Q: A methionine on a helix of Xanthomonas glucokinase lies within reach of all three helices of a 67-residue minibinder. Here are the two chains.

Target: MTAPSKPVLVADIGGTNARFALADVDASVPLLDDTSREFAVVDFGSLGEAARYYLDQIGVQATQGVFAVAGRVDGDEARITNHPWVISRSRTASMLGFSSLHLINDFAAQAMAISLLRPQST

Starting binder: LTAEEVRFIRLAFLAFGFKDLENMSVEELIEQRDKMIEGLKEEGVENFEEIKRNVERIFDELIRERQ

The predicted pose of the binder on its target:
Amino acid sequence: MTAPSKPVLVADIGGTNARFALADVDASVPLLDDTSREFAVVDFGSLGEAARYYLDQIGVQATQGVFAVAGRVDGDEARITNHPWVISRSRTASMLGFSSLHLINDFAAQAMAISLLRPQST
Amino acid sequence: LTAEEVRFIRLAFLAFGFKDLENMSVEELIEQRDKMIEGLKEEGVENFEEIKRNVERIFDELIRERQ
């Protein structure tokens, strides 16, 4: 596997589990093989703490992230359904040293990606 | 969100796959579709109408397959 020059940290954050992976958005197959990891959200005090642990474990540096959260995104903050995390985009980006971080509702992210599920219907 | 940001998000989230839509009932598909359109609308994306049509097309296909 060839490592991308600037991988993007992607995450799917629910009330019980957080999944992280690395993606190369310029590749025809964005997911980097064998980078997906899942963690229990109760094991961490914050999303930033969980994401830092992931990046340290996988051994890759990233400066950009896109996090889908199961909850309401309201400006700089998101609240996770059924979990006490209150996520600040700006504070999380600062903690991770990211130049950009996008928080988006999980249903919105799924809607944006849905055409990739069945692309032949153009 | 701009059209370029939407494209970036679409490509990145391919990595996680989708919920198992192929195994949902008609009632579950309708609920999922409505939630996806509602969430998309609240994001205020530039190409909302295009994405909404894609969501509706794919869910109409899935629902038709159950019948």

How should I read the results?

A: Every structure and outcome here is predicted by a model, and none is measured. Each variant puts replacements into the binder and is compared with the template, the best design so far.

Q: What happens with L1G and E61V?

A: The variant is inferior by the score. Glycine gives up the N-terminal leucine's contact with that methionine, target M112. In helix 3, valine cannot keep the glutamate's salt bridge to target R118. Either loss could matter.

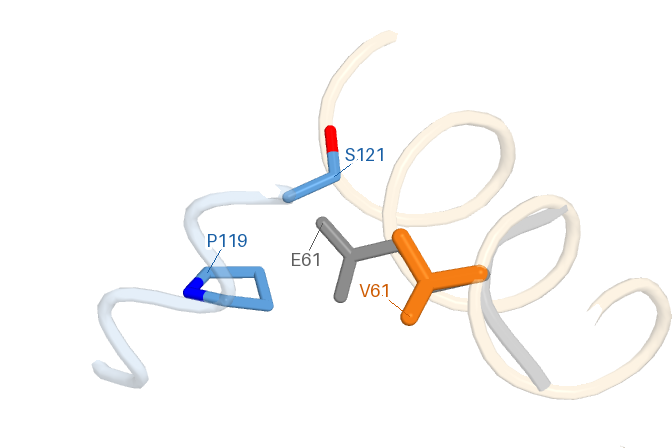
E61V near target P119 and S121, old binder overlaid on the new pose, with the old side chain gray, the new orange and target residues blue. These views use one predicted model apiece and draw its polar contacts as dashes; the description keeps to bonds found in a majority of the models.

Q: And A15F, L40V and I51L?

A: These are predicted to be tolerated, and the template stays. F15 meets target L31, as alanine does. V40 trades target M112 for A108, while L51 keeps M112 but leaves A111. Nonpolar contacts are mostly reshuffled, which may explain the tie.

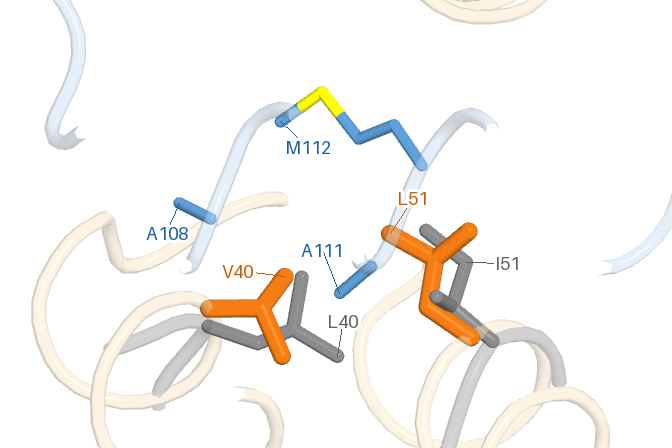
L40V and I51L beside target A108, A111 and M112.

Q: What about A12E with E22M?

A: The pair is predicted to be damaging. In helix 1, a small alanine gives way to a carboxylate near target D12, where like charges probably repel. Methionine in the following loop forfeits a salt bridge to target R118, and the binder shifts position.

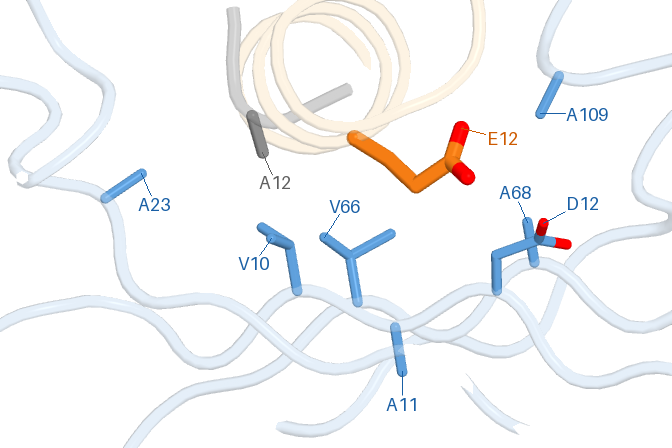
A12E among target V10, D12 and A68.

Q: How do R10G, F16W and N54R fare?

A: This variant is superior by the score and becomes the template. W16 keeps the phenylalanine's contacts with target strand residues V10 to D12 and R19 to A21. Its larger ring system, which carries a hydrogen-bond donor, also reaches target L31 and bonds to S36. G10 surrenders hydrogen bonds to target S115 and the M112 backbone, while R54 lies against S115 as asparagine does. Tryptophan is a plausible source of the gain, but is not isolated.

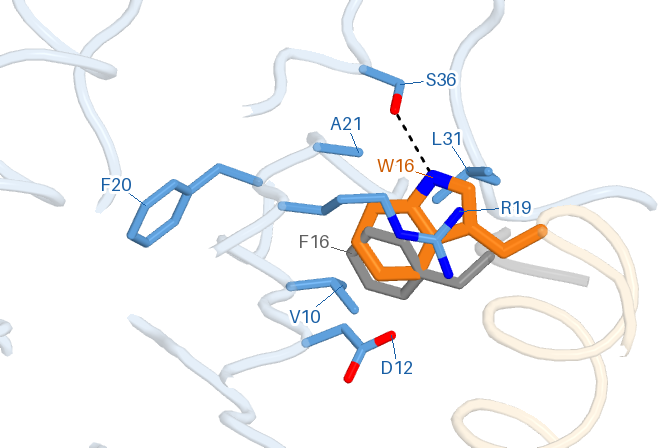
F16W with target V10, D12, R19, L31 and S36.

Q: What comes of G10R, W16M and L21P?

A: The result is far inferior by the score, with no reliable placement of the binder. Methionine removes the broad ring from the target's strands, and proline constrains a binder loop near target I114. Arginine returns to a spot where glycine only grazes the target. The causes cannot be separated.

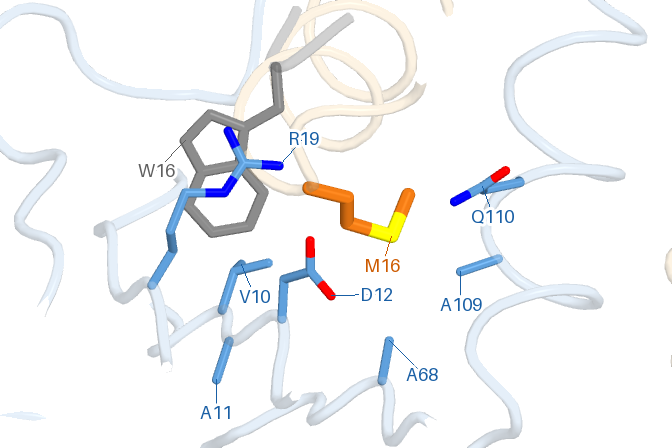
W16M, overlaid on the template's pose, near target V10, D12 and R19.

Q: Suppose the replacements are E5F, F13L and F59Y?

A: They are predicted to be severely damaging. F5 gains contacts with target V8, Q64, V66 and H102, and Y59 stays on I114. L13 keeps target A68 and A109 but exchanges nonpolar V10 for charged D12, while binder W16 also loses V10. A poorer fit in helix 1 is possible, though the contacts hardly explain so large a drop.

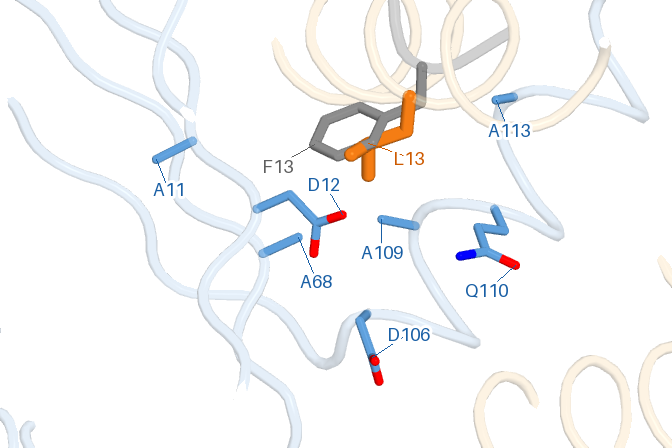
F13L beside target D12, A68 and A109.

Q: And F8M, W16Y and L40Y?

A: This set is far inferior by the score, and no dependable complex emerges. In the template, F8 covers target V8, A23, V25 and P30, and L40 sits on A111 and M112. Losing the ring at 8, reshaping the one at 16 or crowding position 40 could each spoil the fit.

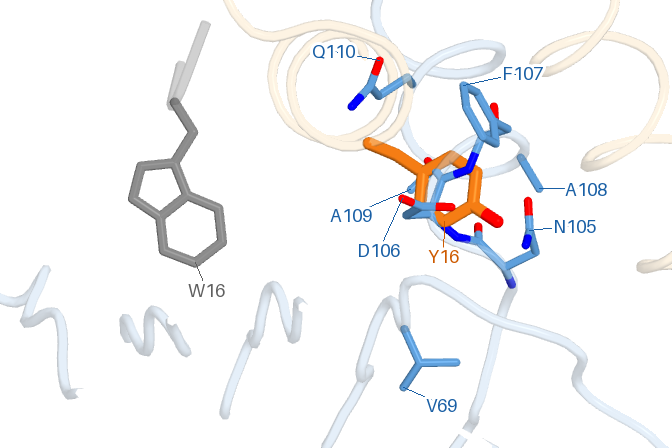
W16Y, overlaid on the template's pose, with target V69, F107 and Q110.

Q: What do M36F, E43I and E61Y do?

A: Heavy damage is predicted, and the binder moves. In helix 2, rigid F36 keeps target F107 and Q110 but swaps A111 for I114. I43 touches target A108, losing the glutamate's contact with I104 and its hydrogen bond to the N105 backbone. Neither residue at 61 makes steady contact, so helix 2 is the likelier source.

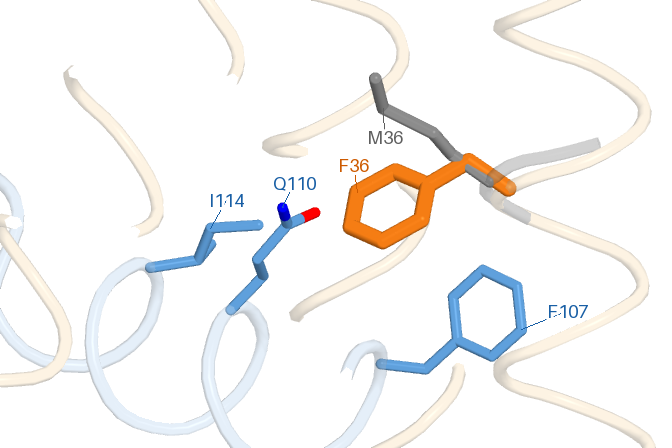
M36F, old binder overlaid on the new pose, with target F107, Q110 and I114.

Q: How about F18P, Q32R and R54N?

A: The variant is level with the template by the score and is not kept. Loop residue P18 abandons the phenylalanine's contacts with target Q110, A113, I114 and L117. R32 settles against target F107, which glutamine only skims, and N54 stays on S115. Either the ring at 18 is dispensable or R32 compensates.

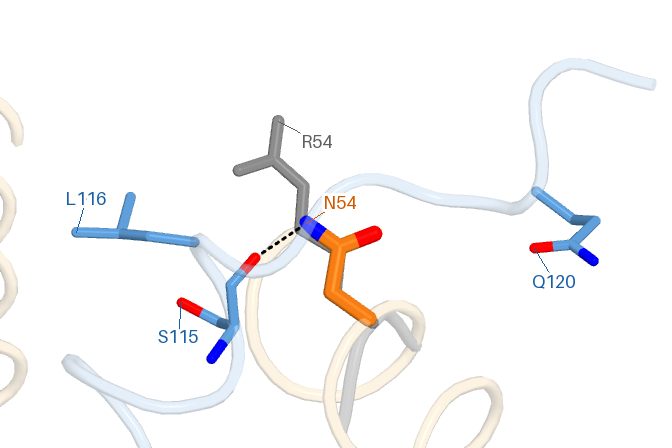
R54N beside target S115, L116 and Q120.

Q: And G10R with F18P and R54N?

A: That combination is inferior by the score. R10 regains its hydrogen bonds to target M112 and S115, P18 retains only I114, and N54 still meets S115. Binder W16, however, loses its bond to target S36. Since the previous variant shares two of these replacements, the difference points to having R10 or lacking R32.

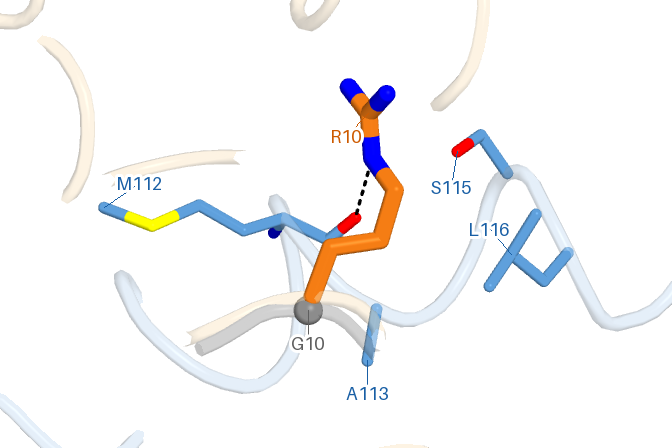
G10R with target M112, A113, S115 and L116.

Q: What about L1M, G39A and F48Y?

A: They are predicted to be advantageous, and all three enter the template. M1 rests on target M112, whereas leucine lies by H102. A39 adds a methyl group against target F107 and A108, where glycine hardly makes contact, and alanine generally steadies a helix too. Position 48 has no lasting target contact either way. Individual contributions are unresolved.

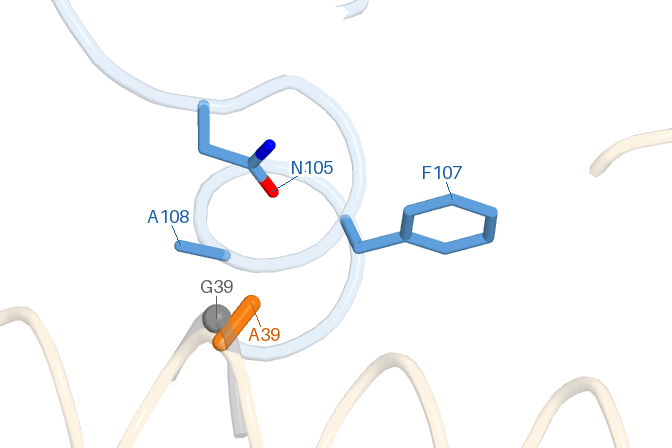
G39A facing target N105, F107 and A108.

Q: How do I9V, E43R and R57M turn out?

A: The variant is far inferior by the score and has no trustworthy pose. The template's I9 fits among target V66, H102, I104 and M112, and shorter valine may underfill that space. R43 reverses a charge beside target I104 and A108, and M57 removes one beside P119. Any of these might be responsible.

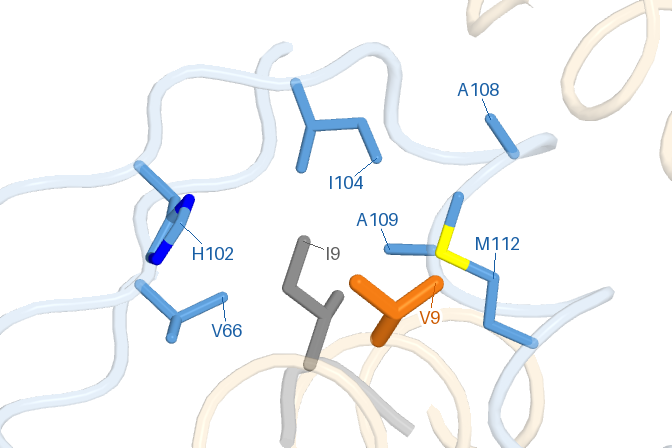
I9V, overlaid on the template's pose, among target V66, H102, I104 and M112.

Q: And I9M, K19R and R54Q?

A: These are predicted to be damaging. M9 touches the same four target residues as isoleucine, Q54 stays on target S115, and binder position 19 makes no steady contact before or after. The contacts leave the decline unexplained.

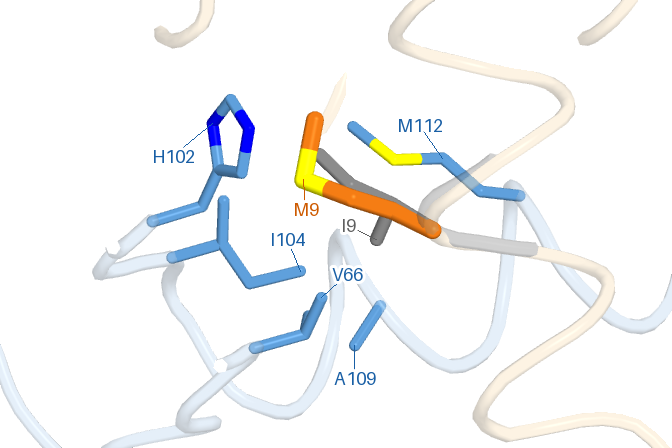
I9M among target V66, H102, I104 and M112.

Q: What follows from R7M, M36L and R54H?

A: By the score, the result is greatly inferior. Branched L36 keeps target F107 but loses Q110 and A111. M7 drops a faint contact with target L116, and H54 remains on S115. The binder shifts, with its M1 and I9 leaving target M112. Alongside M36F, this suggests that methionine's flexible reach suits position 36, though neither replacement stands alone.

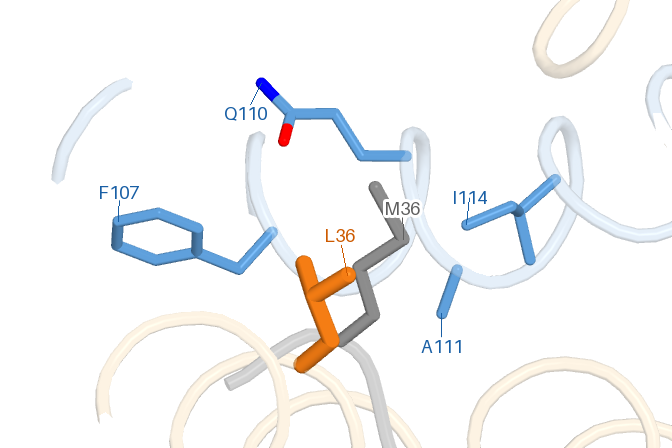
M36L beside target F107, Q110, A111 and I114.

Q: What about A12M and W16L?

A: Together they are inferior by the score. M12 reaches target V8, V10 and A23 instead of the alanine's V66. L16 keeps only target D12 and R19 of the tryptophan's broad footprint, a loss that probably outweighs any gain at 12.

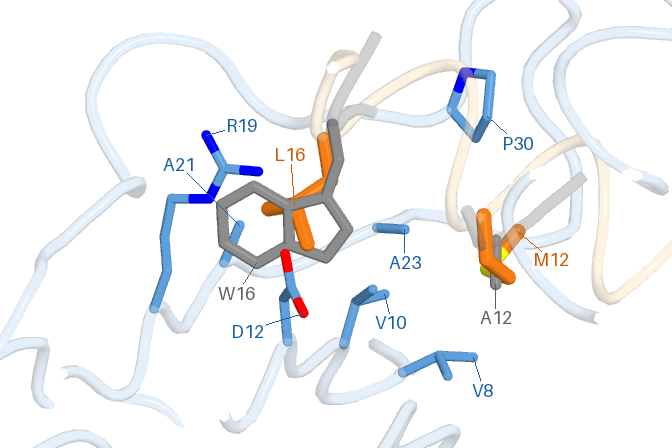
W16L and A12M with target V8, V10, D12, R19 and A23.

Q: And F13M with F18H?

A: Both together are predicted to be tolerated, leaving the template unchanged. M13 moves from target A68 and A109 to V10 and V66, all nonpolar partners. H18 lets go of target A113, I114 and L117, again suggesting that phenylalanine is not essential there.

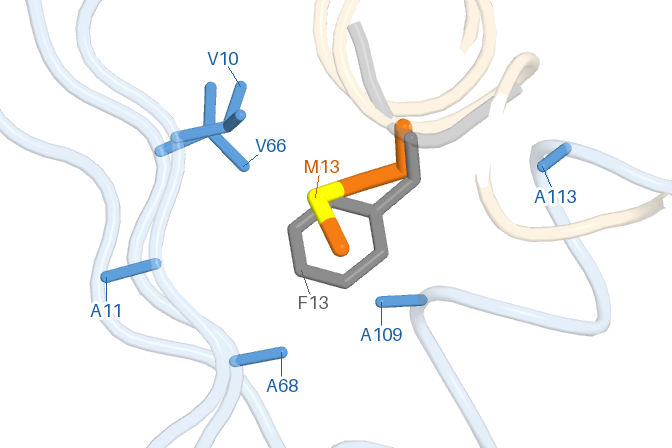
F13M among target V10, V66, A68 and A109.

Q: How do A12K, L14W and R54T compare?

A: The trio is predicted to be damaging. K12 hydrogen-bonds to the target's V25 backbone but brings a charge among nonpolar V8, V10 and A23, which may be costly. Bulky W14 keeps target L116 and exchanges A113 for P30, while short T54 largely loses touch with S115.

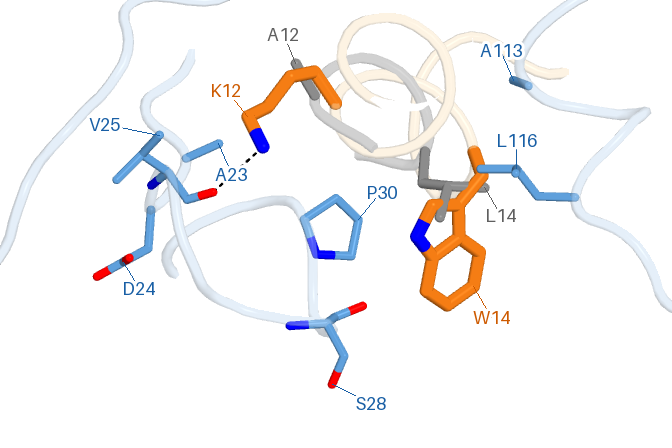
A12K and L14W near target A23, V25, P30 and L116.

Q: What about A12I and I58V?

A: The variant is superior by the score and becomes the template. I12 lays a branched, uncharged side chain on target V10 and A23, in place of alanine's contact with V66. In helix 3, V58 keeps the isoleucine's partners, target I114 and L117. Better filling at 12 is the likelier explanation, but is not tested alone.

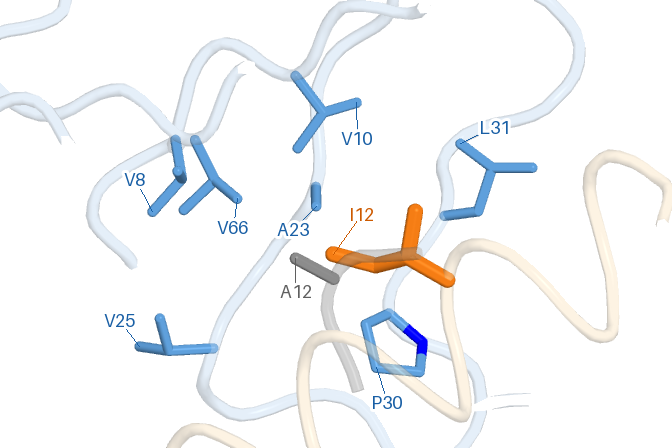
A12I with target V10, A23, V25 and V66.

Q: Which design is best overall?

A: That one, which carries L1M, R10G, A12I, F16W, G39A, F48Y, N54R and I58V. It is far superior to the start by the score, and its interface is predicted with confidence.

Final binder: MTAEEVRFIGLIFLAWGFKDLENMSVEELIEQRDKMIEALKEEGVENYEEIKRRVERVFDELIRERQ

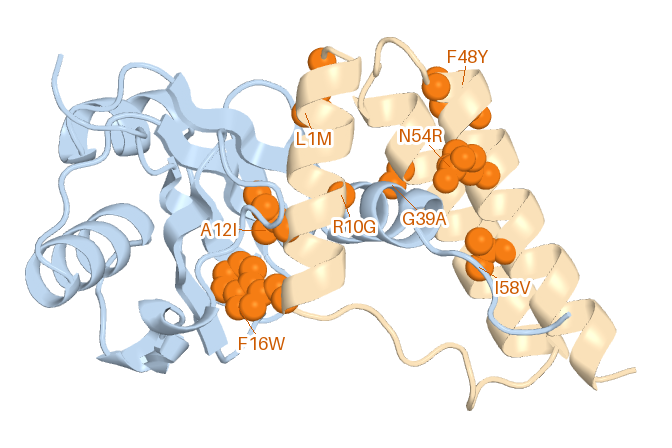
The final complex, with the target pale blue, the binder pale orange and side chains differing from the start as orange spheres.

Q: What does this target want from a binder?

A: The predictions favor nonpolar coverage of its strands and of its helix from F107 to L116, though grouped replacements leave each preference an inference.

On the strands, they favor a large aromatic at binder position 16, with tryptophan also bonding to target S36. Beside it, binder F8 and I12 cover the patch around target A23, and binder I9 bridges target V66, I104 and M112.

Along the target helix, they favor flexible M36 and small A39 from the binder against target F107, and nonpolar M1 and L40 against target M112. Binder R54 bonds to the target's S115 backbone, and binder V58 covers target I114 and L117. Binder positions 15 and 18 appear more forgiving, and 13 accepts methionine.

The predictions argue against charge at binder position 12, smaller residues at 16, and phenylalanine or leucine at 36. They also caution against replacing binder I9 or E43, or restoring arginine at 10 for its hydrogen bonds alone.